Q: The target is a RelE/StbE family addiction module toxin from Desulfovibrio, or possibly one domain of it.

Target sequence: MNLIWSPQSLEDRKQIYAFIFEHDNQAADALDDLFDNQANRLLTFSEMGKPGRIKGTRELVVHKHYLLVYTCSPGAIRVVTVLHTSRQYPA

Starting antibody Fv, heavy chain (HC) and light chain (LC): VH: EVQLQQSGPELVKPGASVKISCKASGYDFYRDVIHWVKQSHGKSLEWVGYTLPRYDLKGYNQKFKSKATLTLDNSSRTAYMELRSLTSEDSAVYYCVRFVNTADDNYADYWGQGTTLTVSS VL: DIKMTQSPSSMYASLGERVTITCKASQGISNKLSWFQQKPGKSPKTLIYRASNLFDGVPSRFSGSGSGQDYSLTISSLEYEDMGIYYCLQNLQLPYTFGAGTKLELK

Folding the sequences together gives this model.
């Protein structure tokens, strides 16, 4: 089973990282590693997220303020986007 | 072993541009940050900016934002600093510096050997 | 920007003497402070990171202390090879800023 980060999810990670990095390098690094680590757990526990707001997706809260939106298909877990938990979604 | 190998000294005329390289080896280039430091008159140290291979990020000291362009080539593990519209005030030794960047630590541990830039007519 | 005020700007000391160099930050920097030594014609070398941690390979006669805004580098017994310029750096937040340096010369 493969973990796939969509182009959007990689851009989300970049924007979150850049925002935090200017004020706290260590926090930026720790949070981005947490995204990787929690997403990799989905390869074993694909349903650990809750059913998502968009049909066909699931949402995994990975931090007090961040969640992963992902899909499950045969042989793949695809992270679609990374969201701040208070942000409206879909926009 | 960690190494930061910088390009050699440059002697250039006012108004020209120069591109200084910093080739990294012996560590995880993806995670750690390359910072650039200017040393004027063999004494004054100023932070110029950083590049981070992770997400191809860069940031600048506002003082240098119109002077310097920082870039990376991940395949060759090389960071670059381009300085443009050179004047005698840009004459200095320029260092690349690796910063360890983990959840537990952030500190400079290895410095490149320096690149001397001389701008003269 | 966080201003780093380093003292003294220069000093003379004898072999075997205890030497102390200080840096004061314009705000608290949570021990995000490093000390560097630069010998003539060489690049800077890290001595201390996170205010008090001795970098690998640095002689034990070097030590760092302090907290908040006030930090010190101490050489317990000065040796000939300790001549050079010493700098502090805050790395709490960008832009990172250096002290102006302390030139240490043998008497």
């Amino acid at each position: 089973m493969n973990l796939i980060w969509s182009p959007q999810s990689l851009e989300d990670r970049k924007q979150i990282y850049a925002f935090i990095f200017e004020h706290d390098n260590q926090a930026a690094d720790a949070l981005d590693d947490l995204f990787d680590n929690q997403a990799n757990r989905l390869l074993t526990f694909s349903e650990m997220g809750k059913p998502g707001r968009i049909k066909g997706t699931r949402e995994l809260v990975v931090h007090k303020h961040y969640l992963l939106v992902y899909t499950c298909s045969p042989g793949a877990i695809r992270v679609v986007t990374v969201l701040h938990t208070s942000r409206q979604y879909p926009a | 072993e960690v190494q930061l190998q910088q390009s050699g000294p440059e002697l250039v005329k006012p108004g020209a541009s120069v591109k200084i390289s910093c080739k990294a080896s012996g560590y995880d280039f993806y995670r750690d940050v390359i910072h650039w430091v200017k040393q004027s008159h063999g004494k004054s140290l100023e932070w110029v900016g950083y590049t981070l291979p992770r997400y191809d990020l860069k940031g600048y000291n506002q003082k240098f934002k119109s002077k310097a362009t920082l870039t990376l080539d991940n395949s060759s593990r090389t960071a670059y600093m381009e300085l443009r519209s050179l004047t005698s005030e840009d004459s200095a030794v320029y260092y690349c510096v690796r910063f360890v960047n983990t959840a537990d630590d952030n500190y400079a541990d290895y410095w490149g050997q320096g690149t001397t830039l001389t701008v003269s007519s | 920007d966080i201003k780093m005020t380093q003292s003294p700007s220069s000093m003379y000391a004898s072999l075997g003497e205890r030497v102390t160099i200080t840096c004061k930050a314009s705000q608290g920097i949570s021990n995000k402070l490093s000390w560097f030594q630069q010998k003539p014609g060489k690049s800077p070398k890290t001595l201390i990171y996170r205010a008090s941690n001795l970098f690998d390979g640095v002689p034990s006669r070097f030590s760092g202390s302090g907290s908040g805004q006030d930090y010190s580098l101490t050489i317990s017994s000065l040796e000939y090879e300790d001549m050079g310029i010493y700098y502090c750096l805050q790395n709490l937040q960008l832009p990172y800023t250096f002290g102006a340096g302390t030139k240490l010369e043998l008497k």

What is the site like?

A: It is helical, with Tyr17, Ala18 and Phe21 offering nonpolar surface, Arg13 and Lys14 positive charge, and Glu22, Asp29, Asp32 and Asp33 negative charge, alongside polar Asn25 and Gln26. All structures and binding effects here are model predictions, with no assay behind them. Numbering is sequential along each chain, and residues without HC or LC are the target's.

Q: What does the first trial, HC Arg31Lys/Tyr55Leu, do?

A: It ranks lower than the starting design, our baseline. In CDR-H1, HC Arg31 forms salt bridges with Asp29 and Asp33. In CDR-H2, HC Tyr55 hydrogen-bonds to Arg13 and Asp32 and lies against Lys14 and Tyr17. The variant has no reliable predicted pose. Lysine keeps the charge while leucine gives up both ring and hydroxyl, but either substitution could be responsible.

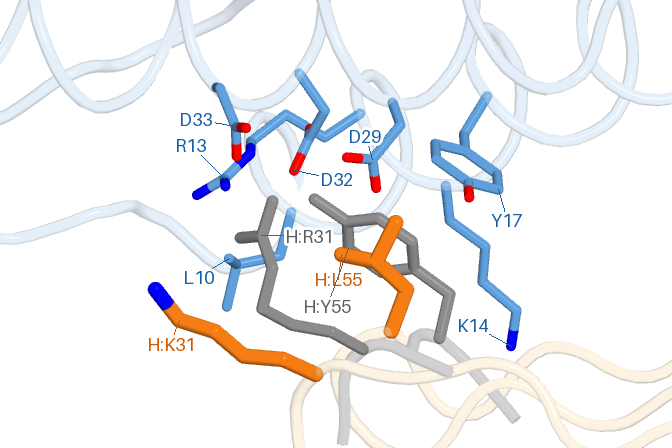
HC Arg31Lys/Tyr55Leu near Arg13, Tyr17, Asp29, Asp32 and Asp33, with old side chains gray, new ones orange and target residues blue. In every panel, a dashed line is a polar contact in that particular model; only those that persist from model to model count as bonds in the text.

Q: And HC Leu52Met?

A: Predicted affinity is essentially unchanged, so the baseline stays. HC Leu52 in CDR-H2 rests on Tyr17, and the longer methionine also reaches Phe21. HC Asn101 gains contacts with Asn25 and Asp29, but the HC Arg31 bridge to Asp33 and the HC Tyr50 hydrogen bond to Glu22 disappear. Gains and losses may cancel.

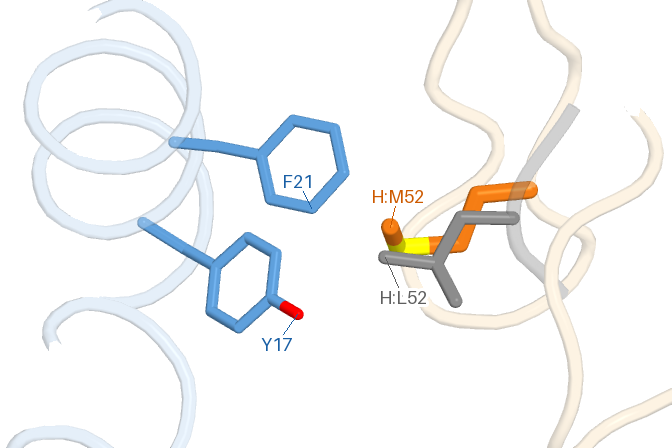
HC Leu52Met beside Tyr17 and Phe21.

Q: How does HC Leu57Tyr/LC Tyr96Leu fare?

A: It comes out far behind in the prediction. HC Leu57 in CDR-H2 nestles against Lys14, Tyr17 and Ala18, and LC Tyr96 in CDR-L3 hydrogen-bonds to Asn25. The variant cannot be placed with confidence. A ring might crowd the first spot, and leucine cannot make the second's hydrogen bond.

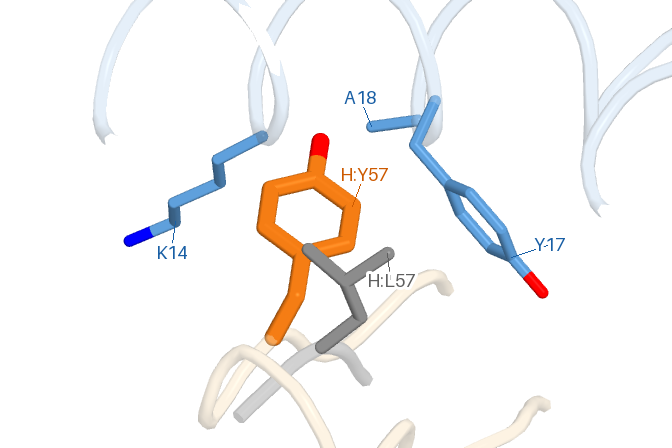
HC Leu57Tyr beside Lys14, Tyr17 and Ala18.

Q: What about HC Tyr55Asp/LC Leu92Gln?

A: The pair is predicted to destabilize the complex greatly, and its pose is uncertain. LC Leu92 in CDR-L3 only grazes His23 and Asn25, so the likelier cause is HC Asp55, which replaces a well-connected ring with negative charge near Asp32.

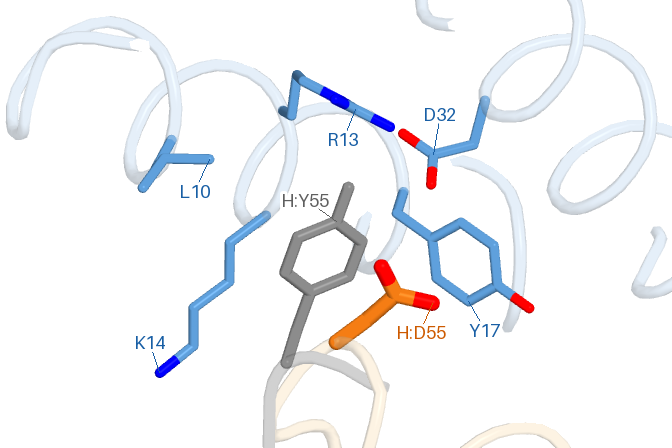
HC Tyr55Asp laid onto the earlier design's pose, near Arg13, Lys14, Tyr17 and Asp32.

Q: What happens with HC Asn101Pro/Asp105Tyr in CDR-H3?

A: Predicted affinity decreases sharply. HC Asn101 hydrogen-bonds to Tyr17, while HC Asp105 just brushes Gln26. No dependable pose emerges. Proline removes the polar side chain and may distort the loop, though the added tyrosine could also contribute.

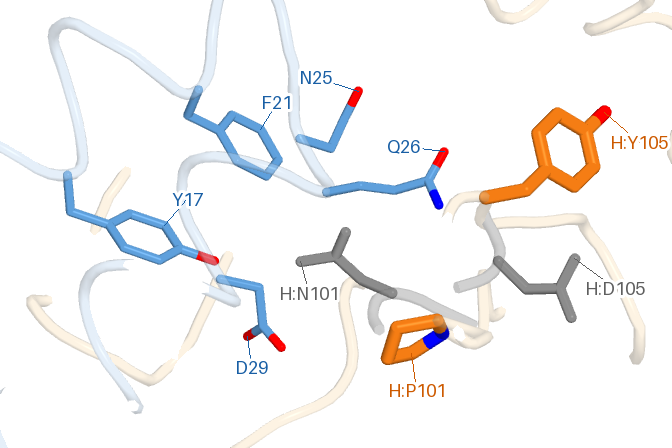
HC Asn101Pro/Asp105Tyr laid onto the earlier design's pose, near Tyr17, Asn25, Gln26 and Asp29.

Q: And HC Ala103Ser/Asn106Ser, in the same loop?

A: It ranks level with the baseline and is not kept. HC Ser103 retains alanine's contact with Ala30 but loses the backbone hydrogen bond to Gln26. HC Ser106 still hydrogen-bonds to Asn25, while leaning on Gln26 instead. The HC Arg31 bridge to Asp29 and the HC Tyr50 bond to Glu22 also go. Small polar side chains appear tolerated here.

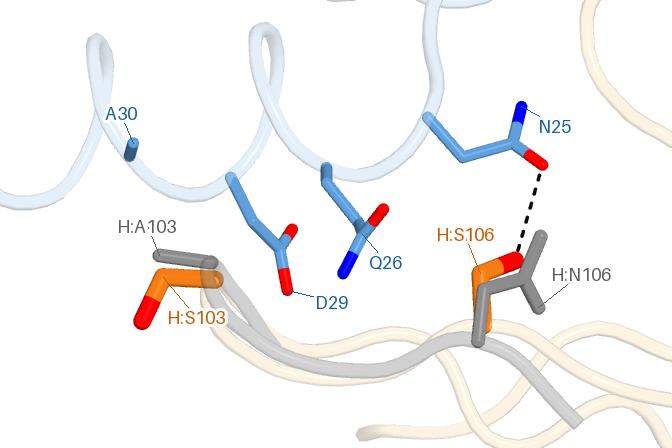
HC Ala103Ser/Asn106Ser beside Asn25, Gln26 and Ala30.

Q: Where does HC Arg54Asp/Leu57Ile land?

A: It is far inferior by the score, with no trustworthy pose. HC Arg54 in CDR-H2 bridges to Asp29, Asp32 and Asp33, so an aspartate there would probably be repelled. Isoleucine is a milder change to the contact with Lys14, Tyr17 and Ala18, and its own effect is not separable.

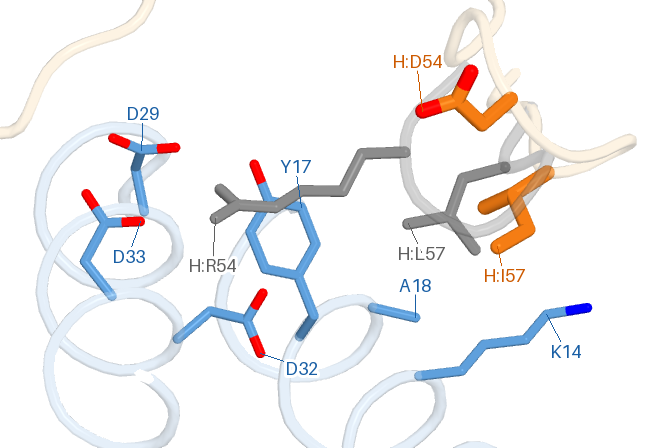
HC Arg54Asp/Leu57Ile laid onto the earlier design's pose, near Tyr17, Ala18, Asp29, Asp32 and Asp33.

Q: What does HC Leu57Pro do alone?

A: It ranks much lower, and the model cannot settle on a pose. Proline may both constrain the CDR-H2 backbone and fall short of the surface leucine covers on Lys14, Tyr17 and Ala18.

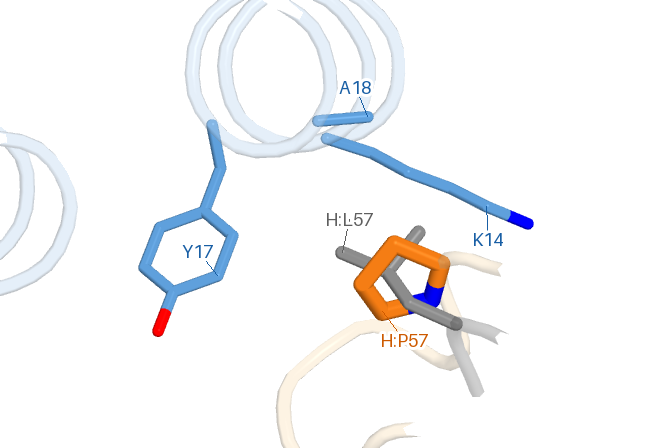
HC Leu57Pro beside Lys14, Tyr17 and Ala18.

Q: How about HC Arg54Lys/Asn101Gln?

A: Predicted affinity increases, and this becomes the baseline. HC Lys54 keeps the bridges to Asp29 and Asp32, gives up Asp33, and now lies against Tyr17. HC Gln101 trades asparagine's hydrogen bond to Tyr17 for bonds to Asp29 and the Asn25 backbone, and also touches Phe21. The HC Tyr50 bond to Glu22 is lost. Retained charge and a longer amide plausibly suit this surface, but neither substitution can be credited alone.

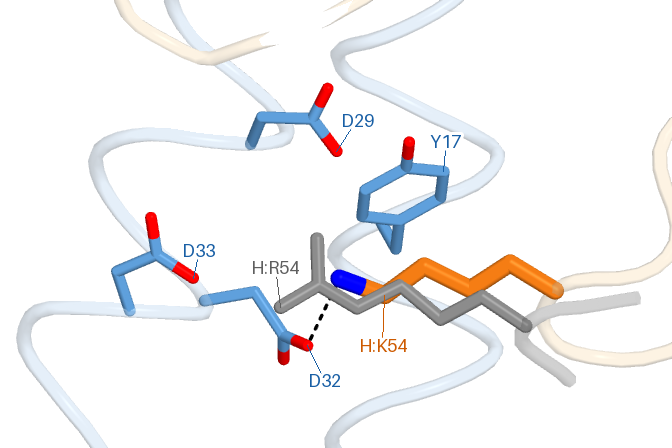
HC Arg54Lys beside Tyr17, Asp29, Asp32 and Asp33.

Q: What is the effect of LC Leu94Pro?

A: It is predicted to destabilize the complex. In CDR-L3, LC Leu94 covers Phe21 and Glu22 and makes a backbone-to-backbone hydrogen bond with Glu22. Proline keeps only a faint contact with Glu22, and LC Gln93 leaves His23. Its short reach and missing backbone NH may both matter.

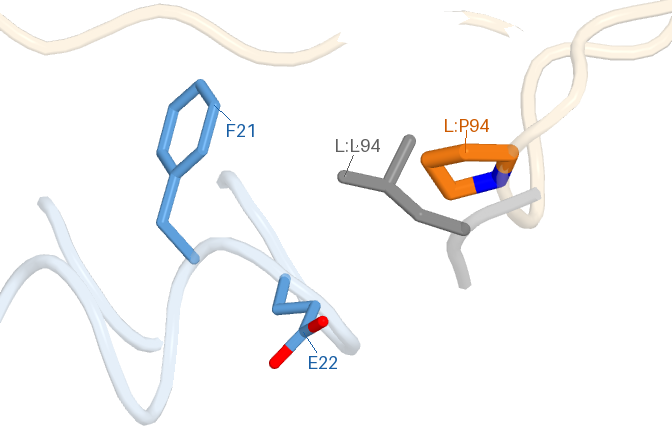
LC Leu94Pro beside Phe21 and Glu22.

Q: And HC Leu57Asp?

A: The prediction puts it far behind, without a credible pose. Although Lys14 is nearby, a carboxylate probably makes a poor substitute for leucine against nonpolar Tyr17 and Ala18 surface.

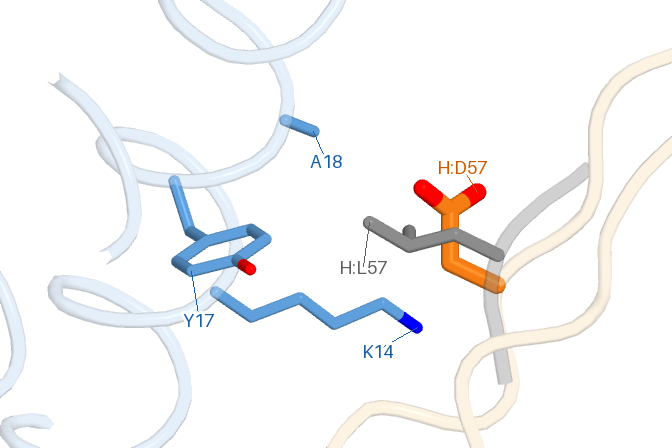
HC Leu57Asp beside Lys14, Tyr17 and Ala18.

Q: How does HC Leu52Ile compare?

A: It is superior by the score and is carried forward. Isoleucine touches Phe21 as well as Tyr17, and HC Tyr50 regains its bond to Glu22. Meanwhile LC Leu94 loses Phe21 and its backbone bond to Glu22, and LC Gln93 loses His23. Methionine also reaches Phe21 without a gain, so that contact alone does not explain the result.

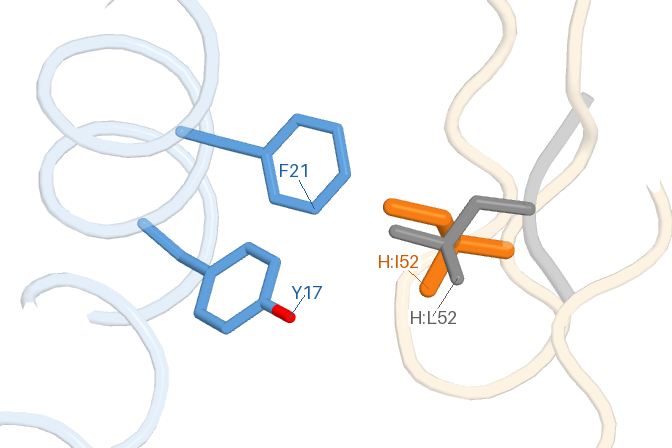
HC Leu52Ile beside Tyr17 and Phe21.

Q: What about LC Leu94Phe?

A: This substitution is predicted to stabilize the complex, and it joins the baseline. Leucine now only skims Glu22, whereas phenylalanine sits against both Glu22 and Phe21. The larger ring seems to span a gap that leucine leaves open.

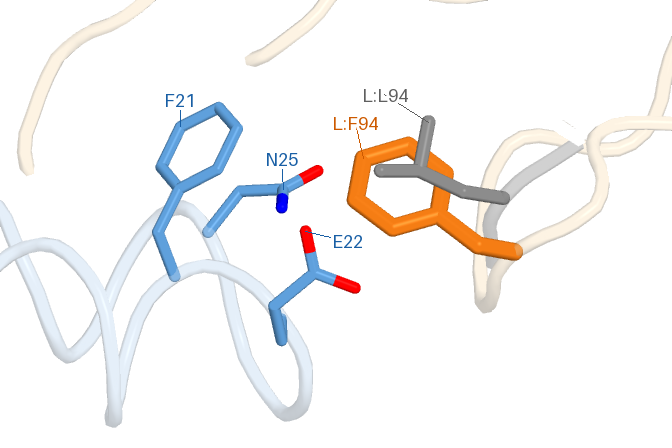
LC Leu94Phe beside Phe21, Glu22 and Asn25.

Q: What comes of HC Tyr55Leu/Asp56Gln?

A: There is a large decrease in predicted affinity, and the pose is unresolved. Here HC Tyr55 contacts Arg13, Lys14, Tyr17 and Asp32, hydrogen-bonding to Asp32 and, through backbone, to Lys14. HC Asp56 hardly meets Lys14. Every variant lacking this tyrosine falls behind, which suggests it matters, although each carries a second substitution.

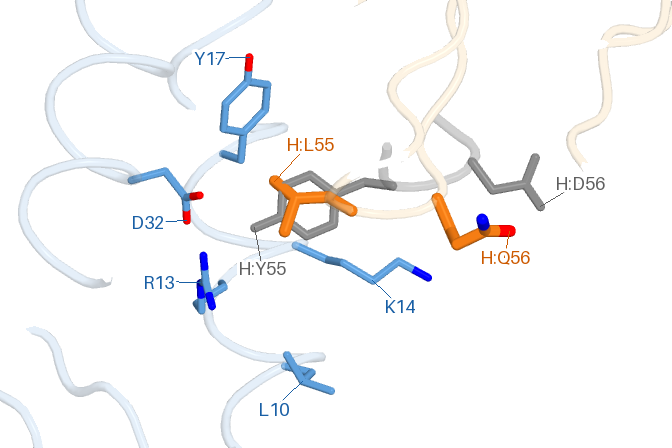
HC Tyr55Leu/Asp56Gln near Arg13, Lys14, Tyr17 and Asp32.

Q: And HC Thr102Gly in CDR-H3?

A: It ranks lower. Threonine and glycine alike make only marginal contact with Gln26 and Asp29, but the neighbors change: HC Gln101 loses its packing against Phe21 and Asn25, and HC Ala103 leaves Ala30, while HC Val33 gains Phe21. Threonine may help hold the loop in a shape that flexible glycine does not maintain.

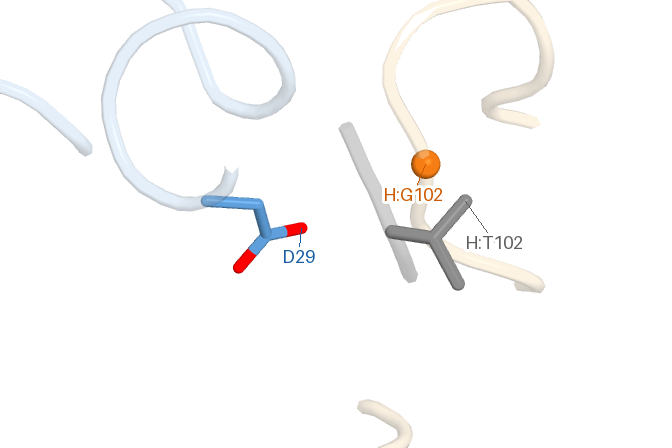
HC Thr102Gly beside Asp29.

Q: How does HC Leu57Asp/LC Phe94Arg do?

A: It comes out far behind in the prediction, with no convincing pose. Charges replace the nonpolar contacts with Lys14, Tyr17 and Ala18 and with Phe21 and Glu22. Arginine could in principle pair with Glu22, but it does not rescue HC Leu57Asp, which is already costly alone.

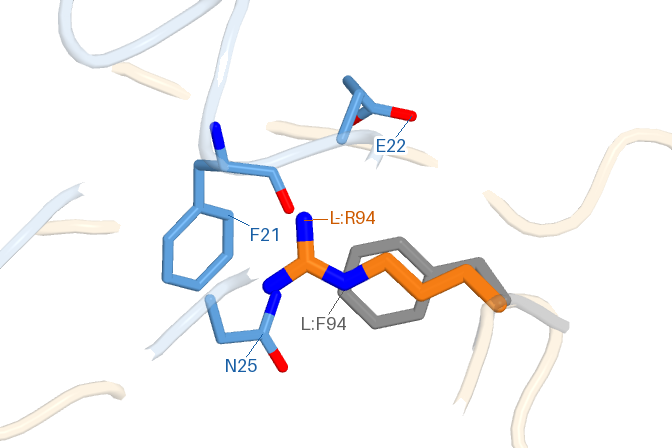
LC Phe94Arg laid onto the earlier design's pose, near Phe21, Glu22 and Asn25.

Q: What about HC Ile52Ser/Leu57Ile?

A: It ranks higher and becomes the baseline. HC Ser52 has no consistent target contact, leaving Tyr17 and Phe21 to HC Ile57, which covers them in place of leucine's Lys14, Tyr17 and Ala18. HC Lys54 adds packing against Asp32, and HC Tyr55 loses its backbone bond to Lys14. The smaller serine may make room for isoleucine, though neither is isolated. The result also points to HC Arg54Asp as the likelier problem in the earlier pairing with HC Leu57Ile.

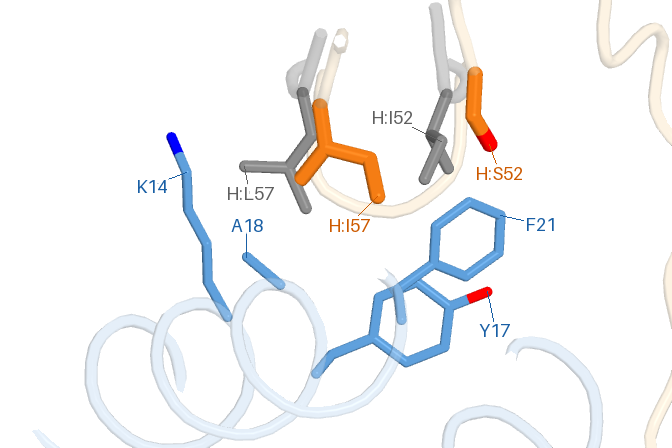
HC Ile52Ser/Leu57Ile beside Lys14, Tyr17, Ala18 and Phe21.

Q: Which design is best overall?

A: That last one, which ranks far higher than the start and has a confidently predicted interface. It carries HC Leu52Ser/Arg54Lys/Leu57Ile/Asn101Gln and LC Leu94Phe.

Final sequence: VH: EVQLQQSGPELVKPGASVKISCKASGYDFYRDVIHWVKQSHGKSLEWVGYTSPKYDIKGYNQKFKSKATLTLDNSSRTAYMELRSLTSEDSAVYYCVRFVQTADDNYADYWGQGTTLTVSS VL: DIKMTQSPSSMYASLGERVTITCKASQGISNKLSWFQQKPGKSPKTLIYRASNLFDGVPSRFSGSGSGQDYSLTISSLEYEDMGIYYCLQNLQFPYTFGAGTKLELK

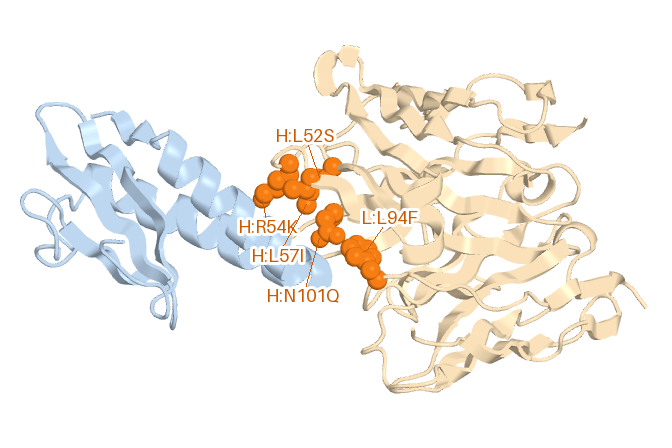
The whole final complex, with the target pale blue, the binder pale orange and side chains that differ from the start as orange spheres.

Q: What does this target want from a binder?

A: The predictions favor nonpolar cover over Tyr17 and Phe21: a branched aliphatic side chain at HC 57, phenylalanine at LC 94 and tyrosine at HC 50. HC 52 can be small when HC Ile57 supplies that cover. They also favor a positive charge at HC 54 facing Asp29 and Asp32, and tyrosine at HC 55, whose ring and hydroxyl serve Arg13, Lys14, Tyr17 and Asp32.

Around Asn25, Gln26 and Asp29, the preferred design uses hydrogen bonds from HC Gln101, HC Asn106, LC Lys32, LC Tyr96 and backbone at HC 103 and 104.

Single substitutions argue against aspartate or proline at HC 57, proline at LC 94 and glycine at HC 102. With less certainty, since they come only in pairs, the predictions also disfavor negative charge at HC 54, proline at HC 101 and replacing HC Tyr55.